The target is an ABM domain-containing protein from Chloroflexota.

Target sequence: MYLIRRTYKTKPYEAVNVAKLVKEQADMYTSIGHRSECRVYYNNGTNPGDLNRVYLEWTAEVFDNPSRDGNEIPKEIMELGAKYRPLLDTENGASNWIEFWTILD

Starting antibody Fv, with VH and VL each numbered sequentially: VH: QLQLQESGPGLVKPSETLTLTCTVSGGSVSSSGYAWVWIRQPPGKGLEWIGHITSFEITNYNPSLKSRVTVSVDTSKNQFSLKLNSVAATDTALYYCARMHFSSKGTGIDIWGQGTLVTVSS VL: QSALTQPASVSGSPGQSITISCTGTSSDIGAYNAVSWYQQHPGKAPELMIYKVSNRPSGVSDRFSGSKSGNTASLTISGLQAEDEADYYCSSYDTNAYVVFGGGTKLTVL

Backbone model:
């Protein structure tokens, strides 16, 4: 069992807006069977730690993506991405990334 | 309980624009996780998806109608609307407004209006 | 217009089970788990019976079940009753993000 996490680095004050768009997008992936149910969260503050972060997480037994061809991504999913992309922080490296965690026990 | 009611003309002349409005009661057109859908059924025939608009106002349309169709939302009136330009006799149908889940609960059209018949005739 | 293929009609006797097929392509039924089934009685709006291939909305009898294999979805109605006589439509999302319907199946209860 793996925990898969995508992290989004947002511009200041945009984390809640990115989180809402990411949540809608993730729910659409789940609604069509591409992904198990996801959790989306953002911090309301931290000390120390990283501000302006949105986290999207789900679990999977394997790494395989069930996509069948390059045009299998629904328009609504693509357009939600286009809405939050300008709200991401692109300074000093990647604005988002994916991690694959092994769940113990 | 959420309810949908179509309103608009029952008769439209060829080449004119059909405008239908759906009034949402018992809920909000702005609620996340839903799409607001127009579907039609010509007399004695099957269901045809016309188009829909999501909570973030993303639209999608049947490619056979795309050049003539617009779906929009008016949040101040809690309504969504269909415009179909340049109508012909083949646009005669029963028109439904509906709500589709577009969320982790799936992609089902779970709430339908009663339908309004539109006849295109000179 | 229909992108999904259903039989024009099916029939069964009270108490029997019947299955209605819905065949699409790898670009719709084969691509996603987004199949829905609708029941339409004469003069009435369609009613959602199954969504996400096999899920029933609250209030829909467990006599209705859905499944799919490859590019074909199926609706099974067990313990057939007279009120099941209606038109049945399948639908799916496709890879162009369109909602596609089947042509409909008339179920007759003999």
């Amino acid at each position: 069992m793996y925990l898969i996490r995508r992290t989004y680095k947002t511009k200041p004050y945009e984390a809640v807006n990115v989180a809402k768009l990411v949540k809608e997008q993730a729910d659409m992936y789940t609604s069509i069977g591409h992904r198990s149910e996801c959790r989306v969260y953002y911090n309301n503050g931290t000390n120390p730690g990283d501000l302006n972060r949105v986290y999207l997480e789900w679990t999977a037994e394997v790494f395989d993506n069930p996509s069948r061809d390059g045009n299998e991504i629904p328009k609504e999913i693509m357009e939600l991405g286009a809405k939050y992309r300008p709200l991401l922080d692109t300074e000093n490296g990647a604005s988002n990334w994916i991690e694959f965690w092994t769940i113990l026990d | 309980q959420l309810q949908l009611q179509e309103s608009g003309p029952g008769l439209v002349k060829p080449s004119e624009t059909l405008t239908l409005t759906c009034t949402v009661s018992g809920g909000s057109v702005s609620s996340s996780g839903y799409a607001w859908v127009w579907i039609r059924q010509p007399p004695g025939k099957g269901l045809e998806w016309i188009g829909h608009i999501t909570s973030f106002e993303i639209t999608n349309y049947n490619p056979s109608l795309k050049s003539r169709v617009t779906v929009s939302v008016d949040t101040s009136k809690n309504q969504f609307s269909l415009k179909l330009n340049s109508v012909a006799a083949t646009d005669t149908a029963l028109y439904y407004c509906a709500r589709m889940h577009f969320s982790s609960k799936g992609t089902g059209i779970d709430i339908w209006g009663q339908g309004t018949l539109v006849t295109v005739s000179s | 217009q229909s992108a999904l293929t259903q039989p024009a009609s099916v029939s069964g006797s009270p108490g029997q089970s019947i299955t209605i097929s819905c065949t699409g392509t790898s670009s719709d039924i084969g691509a996603y788990n987004a199949v829905s089934w609708y029941q339409q009685h004469p003069g009435k709006a369609p009613e959602l019976m199954i969504y996400k291939v096999s899920n029933r909305p609250s209030g829909v009898s467990d006599r209705f079940s859905g499944s799919k294999s490859g590019n074909t979805a199926s609706l099974t109605i067990s313990g057939l009753q007279a009120e099941d006589e209606a038109d049945y439509y399948c639908s799916s999302y496709d890879t162009n993000a369109y909602v596609v319907f089947g042509g409909g199946t008339k179920l007759t209860v003999l």

All structures and outcomes here were predicted rather than measured, so real binding may differ.

## Candidate 1: VH positions 54 and 102

The double substitution VH T54→R / VH F102→N improved the modelled interface. In CDR-H2, T54 had only grazed target M28 and E76, whereas the longer, positively charged arginine lay against E76 and formed a salt bridge with it. In CDR-H3, F102 had rested on target M28 and E76. The asparagine sat against D27 and M28 instead, hydrogen bonding to target S31 and the backbone of E24.

Elsewhere, VH S103 gained a main-chain hydrogen bond with target S31, and VH S55 lost its bond to target E24. Both new side chains plausibly suited this largely polar surface, but neither can be credited alone. The pair became the baseline.

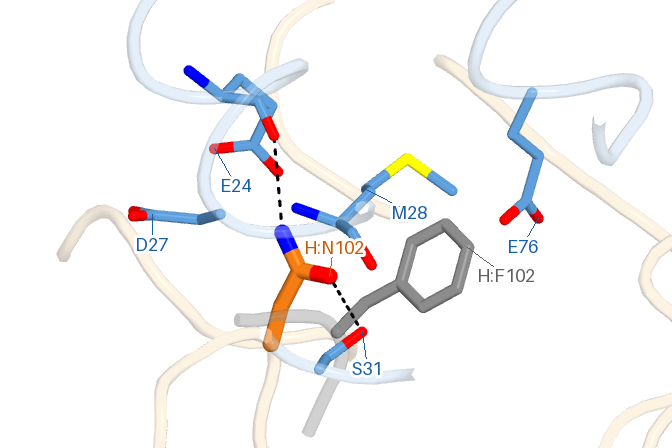
VH F102→N, with the old side chain in gray, the new one in orange, and target E24, D27, M28, S31 and E76 in blue. Throughout, dashed lines are the polar contacts of just the one model drawn; some don't hold up in repeat predictions, and the text doesn't count them.

## Candidate 2: VL position 34

VL A34→R was predicted to impair binding severely. This CDR-L1 alanine had been tucked against target I32, and with arginine the model could not place the binder reliably. A long, charged side chain probably did not fit where a methyl group had met a hydrophobic residue. The baseline kept A34.

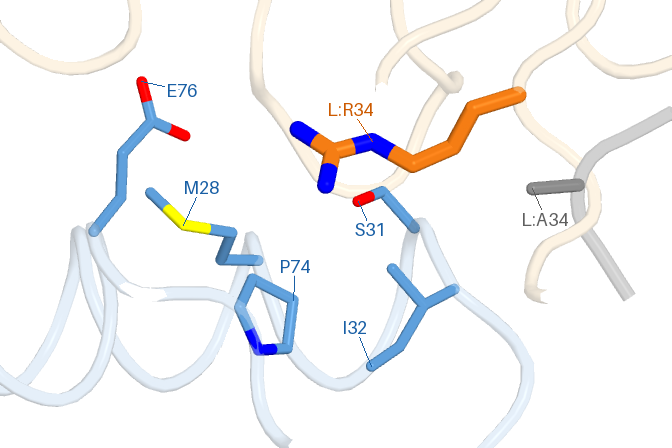
VL A34→R near target M28, S31, I32, P74 and E76.

## Candidate 3: VL position 93

With VL Y93→F, predicted binding was essentially unchanged. The CDR-L3 tyrosine had touched target P74 and hydrogen bonded to E76. Phenylalanine, lacking the hydroxyl, gave up that bond but contacted both I32 and P74. Either the bond contributed little or the added nonpolar contact made up for it. The substitution was not kept.

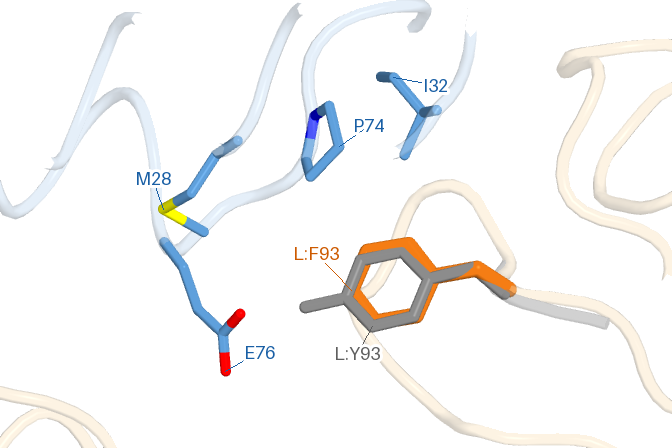
VL Y93→F beside target M28, I32, P74 and E76.

## Candidate 4: VL position 32

VL Y32→R gave a poorer predicted binder than the baseline. The CDR-L1 tyrosine had lain against target I32, H34 and P74 while hydrogen bonding to the backbone of E72. The arginine variant yielded no dependable structure to compare, although a broad aromatic ring may simply have covered this patch better than a flexible cation. Y32 stayed.

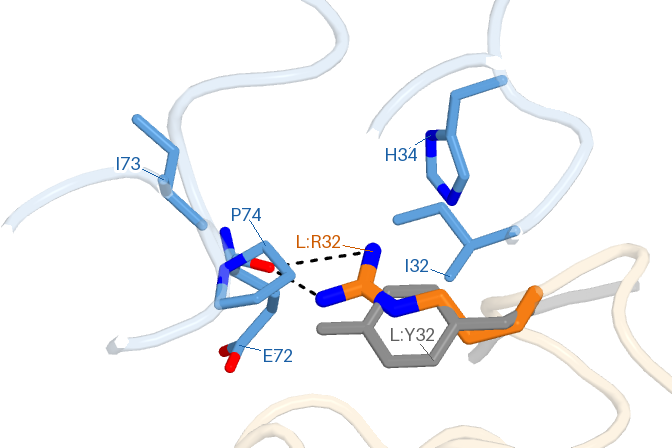
VL Y32→R with target I32, H34, E72, I73 and P74.

## Candidate 5: VL position 93

The modelled interface was about as good with VL Y93→R as without it. Arginine traded the tyrosine's contact with target P74 and hydrogen bond to E76 for a salt bridge with E76. VH N60 also gained a hydrogen bond to that glutamate, while VH N102 lost contact with target D27. Since E76 was already paired with VH R54, another positive charge may have had little to add. The baseline was unchanged.

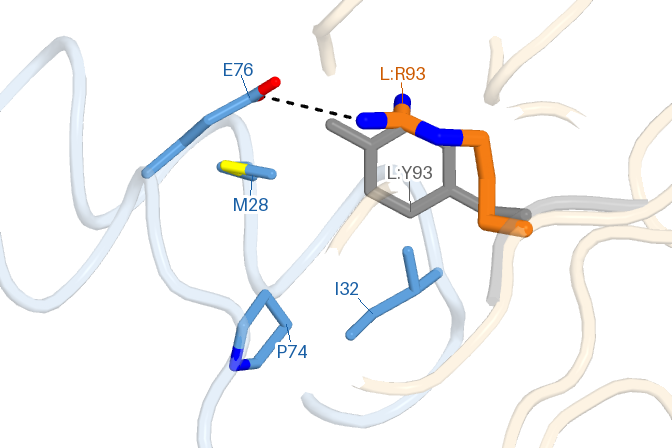
VL Y93→R alongside target M28, I32, P74 and E76.

## Candidate 6: VL position 97

VL A97→F was predicted to improve binding. In the baseline, this CDR-L3 alanine had contacted target E76. The phenylalanine reached M28, I32 and P74, a nonpolar cluster on the target, and covering it with a ring was the likely source of the benefit.

The surroundings shifted as well. The VH T59 backbone gained a hydrogen bond to target K75, and VH N60 settled against target E76 and hydrogen bonded to it. In exchange, VH S103 lost its main-chain bond with target S31, and VL Y32 lost its contact with target P74 and its bond to the E72 backbone. F97 was carried into the new baseline.

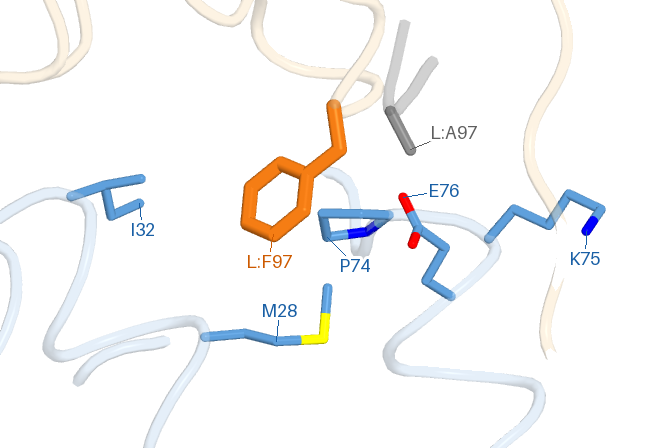
VL A97→F among target M28, I32, P74, K75 and E76.

## Candidate 7: VH position 60

On introducing VH N60→R, the modelled interface deteriorated sharply. The CDR-H2 asparagine had contacted target E76 and hydrogen bonded to it. Arginine lay along target K75 and E76 and made a salt bridge with E79, and VL F97 picked up a contact with E76. However, the asparagine's hydrogen bond was gone, as was the one from the VH T59 backbone to target K75. The longer side chain seems to have disturbed a close polar fit that mattered more than a new charge pair. N60 was retained.

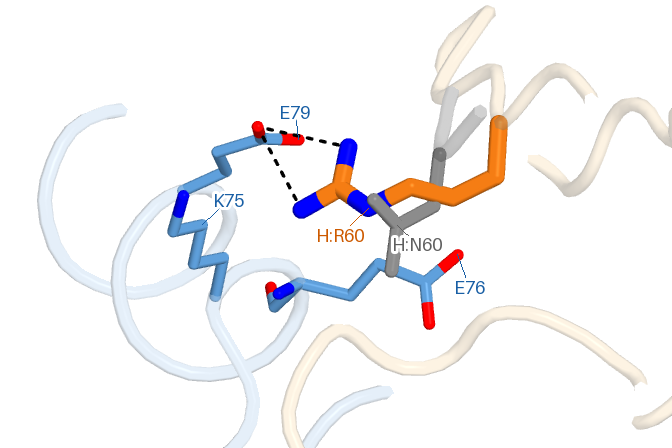
VH N60→R next to target K75, E76 and E79.

## Candidate 8: VH position 107

VH T107→I made no appreciable difference to predicted binding. The CDR-H3 threonine had only brushed target S31 and I32, and isoleucine made firmer contact with S31. A small polar serine presumably offered little hydrophobic surface to bury. The baseline stayed as it was.

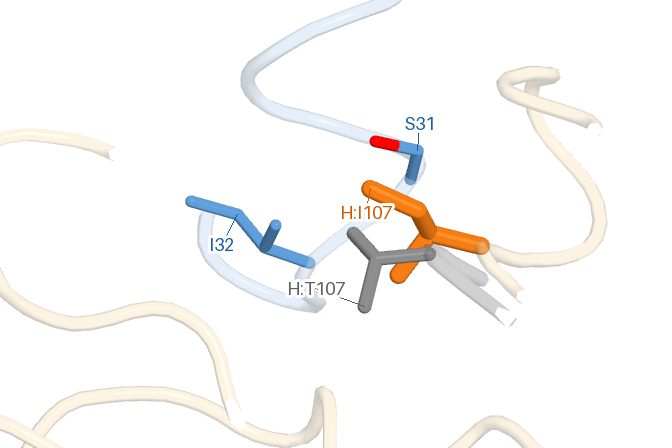
VH T107→I near target S31 and I32.

## Candidate 9: VH position 103

The variant carrying VH S103→Q was a poorer predicted binder. This CDR-H3 serine had made glancing contact with target D27, T30 and S31. Glutamine rested against D27, and VL F97 gained a contact with target E76. Those changes did not explain the decline, and the substitution was dropped.

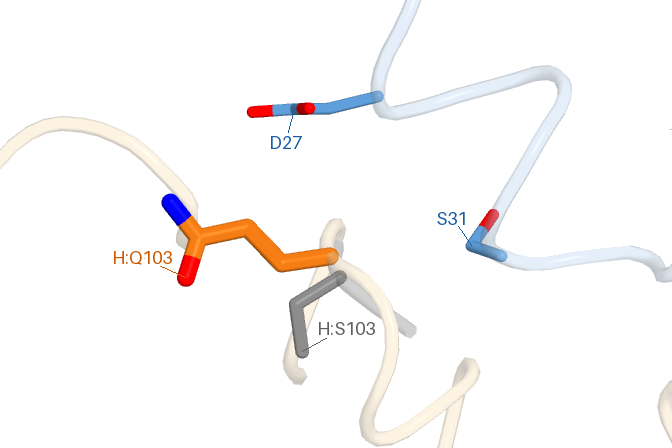
VH S103→Q with target D27 and S31.

## Candidate 10: VH positions 56 and 60

Together, VH F56→Y / VH N60→K were predicted to impair binding greatly. In CDR-H2, F56 had spread across target K20, L21, E24, L80 and K83, but tyrosine kept only L21 and K83. The lysine replaced the asparagine's hydrogen bond to target E76 with a salt bridge, while VH H52 lost its hydrogen bond and VH R54 its salt bridge to the same glutamate.

The lysine may have displaced the existing partners of E76, and the tyrosine hydroxyl may have fitted poorly near the target's leucines. Either or both could have been responsible, and neither was kept.

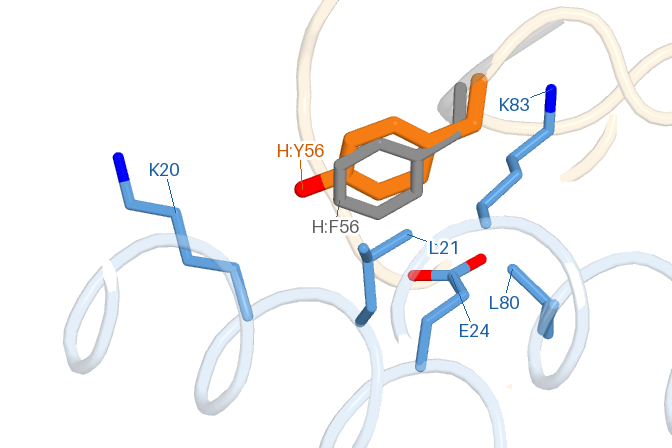
VH F56→Y among target K20, L21, E24, L80 and K83.

## Candidate 11: VH position 58

VH I58→R produced a far poorer predicted binder. The CDR-H2 isoleucine had sat along a target helix, against E76, E79, L80 and K83, and no trustworthy binding arrangement emerged for arginine. Despite the nearby acids, this position probably depended on nonpolar contact with L80 and the aliphatic stems of its charged neighbours. I58 remained in the baseline.

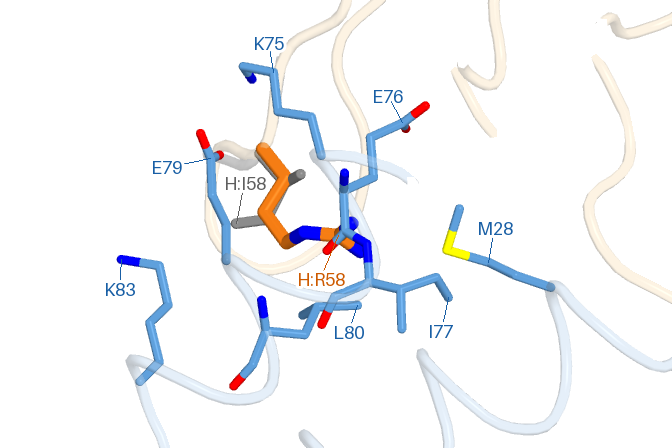
The VH I58→R variant laid onto the baseline pose, with target residues including E76, E79, L80 and K83.

## Candidate 12: VH position 106

Predicted binding held roughly level with VH G106→M. The CDR-H3 glycine had been just within reach of target S31, and methionine found no consistent partner, although VH S104 gained a contact with target T30. The added side chain apparently stayed outside the interface, and it was not adopted.

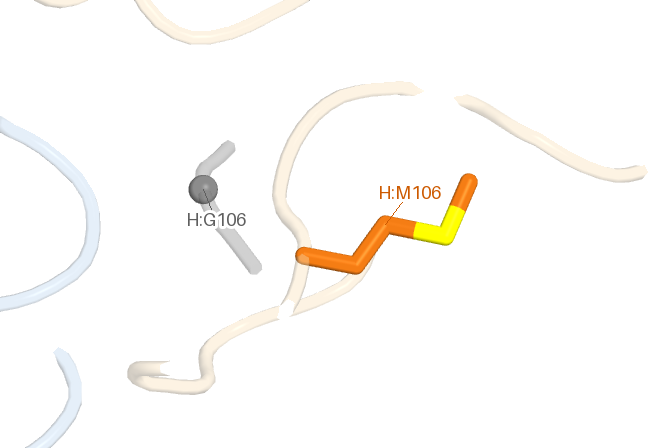
VH G106→M, with the old binder laid onto the new pose and no target residue close enough to draw.

## Candidate 13: VH positions 32 and 102

VH S32→T / VH N102→H left the modelled interface about as good as the baseline. In CDR-H1, serine and threonine both only skimmed target E24. In CDR-H3, N102 by this stage touched target D27 and S31 only lightly, and histidine did likewise while also grazing M28. VL F97 gained a contact with target E76. Such loose contacts were consistent with a neutral result, and neither substitution was carried forward.

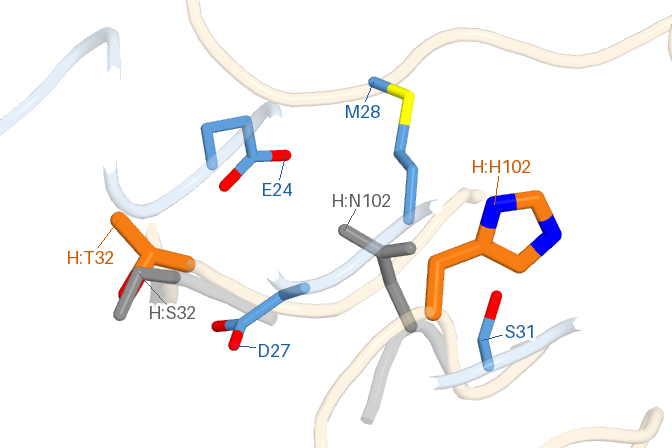
VH S32→T / VH N102→H with target E24, D27, M28 and S31.

## Candidate 14: VH position 107

With VH T107→N, the modelled interface improved. Like the threonine before it, the asparagine made only marginal contact with target S31 and I32, so the contacts offered no explanation. Given that isoleucine had been neutral here, replacing a β-branched residue with one unbranched at that carbon might have suited the CDR-H3 conformation, but that is conjecture. N107 joined the baseline.

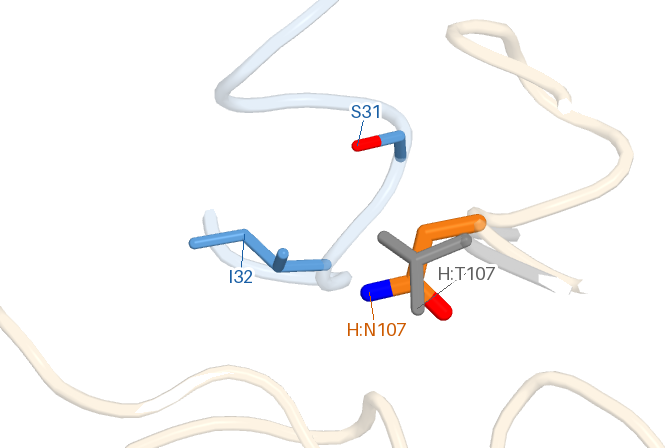
VH T107→N beside target S31 and I32.

## Candidate 15: VL position 93

VL Y93→T gave a better predicted binder and was kept. In this baseline the tyrosine contacted target I32 and no longer hydrogen bonded to E76. Threonine preserved the I32 contact, and VH S103 regained its main-chain hydrogen bond with target S31.

A smaller residue may have let the neighbouring loops settle more closely, which would fit the neutral results for bulky phenylalanine and arginine. Those were tested before VL F97 and VH N107 were present, however, so the comparison was indirect.

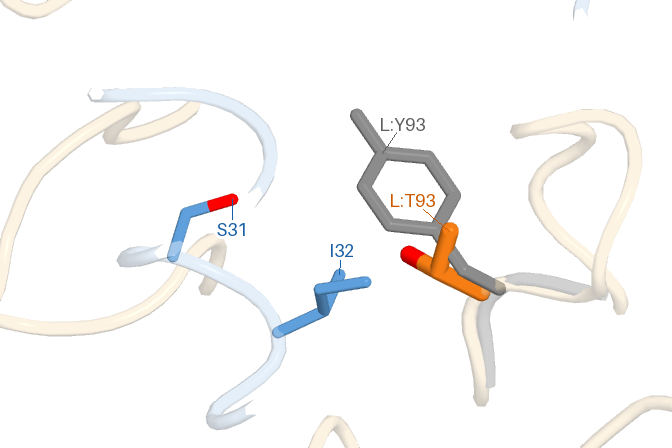
VL Y93→T next to target S31 and I32.

## The overall design and what the target wants

Candidate 15 was the best of the series and a far better predicted binder than the starting Fv, with a confidently modelled interface. It carried VH T54→R / VH F102→N / VH T107→N / VL Y93→T / VL A97→F.

Final sequence: VH: QLQLQESGPGLVKPSETLTLTCTVSGGSVSSSGYAWVWIRQPPGKGLEWIGHIRSFEITNYNPSLKSRVTVSVDTSKNQFSLKLNSVAATDTALYYCARMHNSSKGNGIDIWGQGTLVTVSS VL: QSALTQPASVSGSPGQSITISCTGTSSDIGAYNAVSWYQQHPGKAPELMIYKVSNRPSGVSDRFSGSKSGNTASLTISGLQAEDEADYYCSSTDTNFYVVFGGGTKLTVL

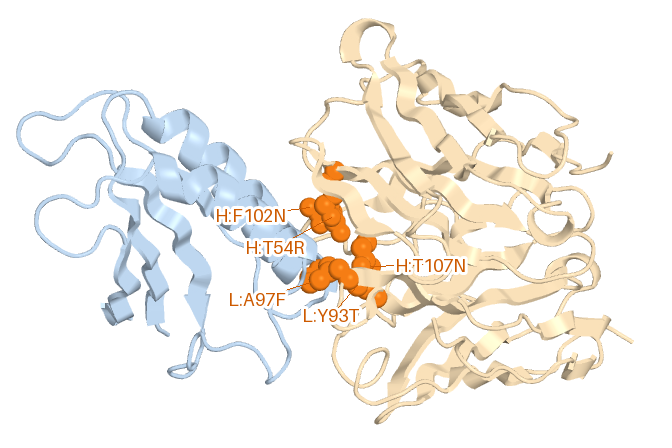
The whole final complex, with the target in pale blue, the binder in pale orange, and side chains that differ from the start as orange spheres.

The predictions favored a CDR-H2 that surrounded target E76 with complementary partners: a salt bridge from VH R54 and hydrogen bonds from VH H52 and the compact VH N60, with the VH T59 backbone holding target K75. Next to this network they favored nonpolar side chains, with VH F56 against target K20, L21, E24 and K83, and VH I58 along the helix bearing target L80.

Around target I32, the preferred arrangement was an aromatic VL Y32, small residues at VL 34 and 93, and a main-chain hydrogen bond from VL N33. A ring at VL 97 covered target M28, Y29, I32 and P74. In CDR-H3, the best model used small polar residues, with VH N102 and the VH S103 backbone bonding to target S31 and VH N107 at the edge.

The predictions argued against arginine at VL 32, VL 34, VH 58 or VH 60, glutamine at VH 103, and the VH F56→Y / VH N60→K combination. Although the site is rich in acidic residues, they favored preserving the nonpolar contacts and the network around target E76 over adding further positive charge.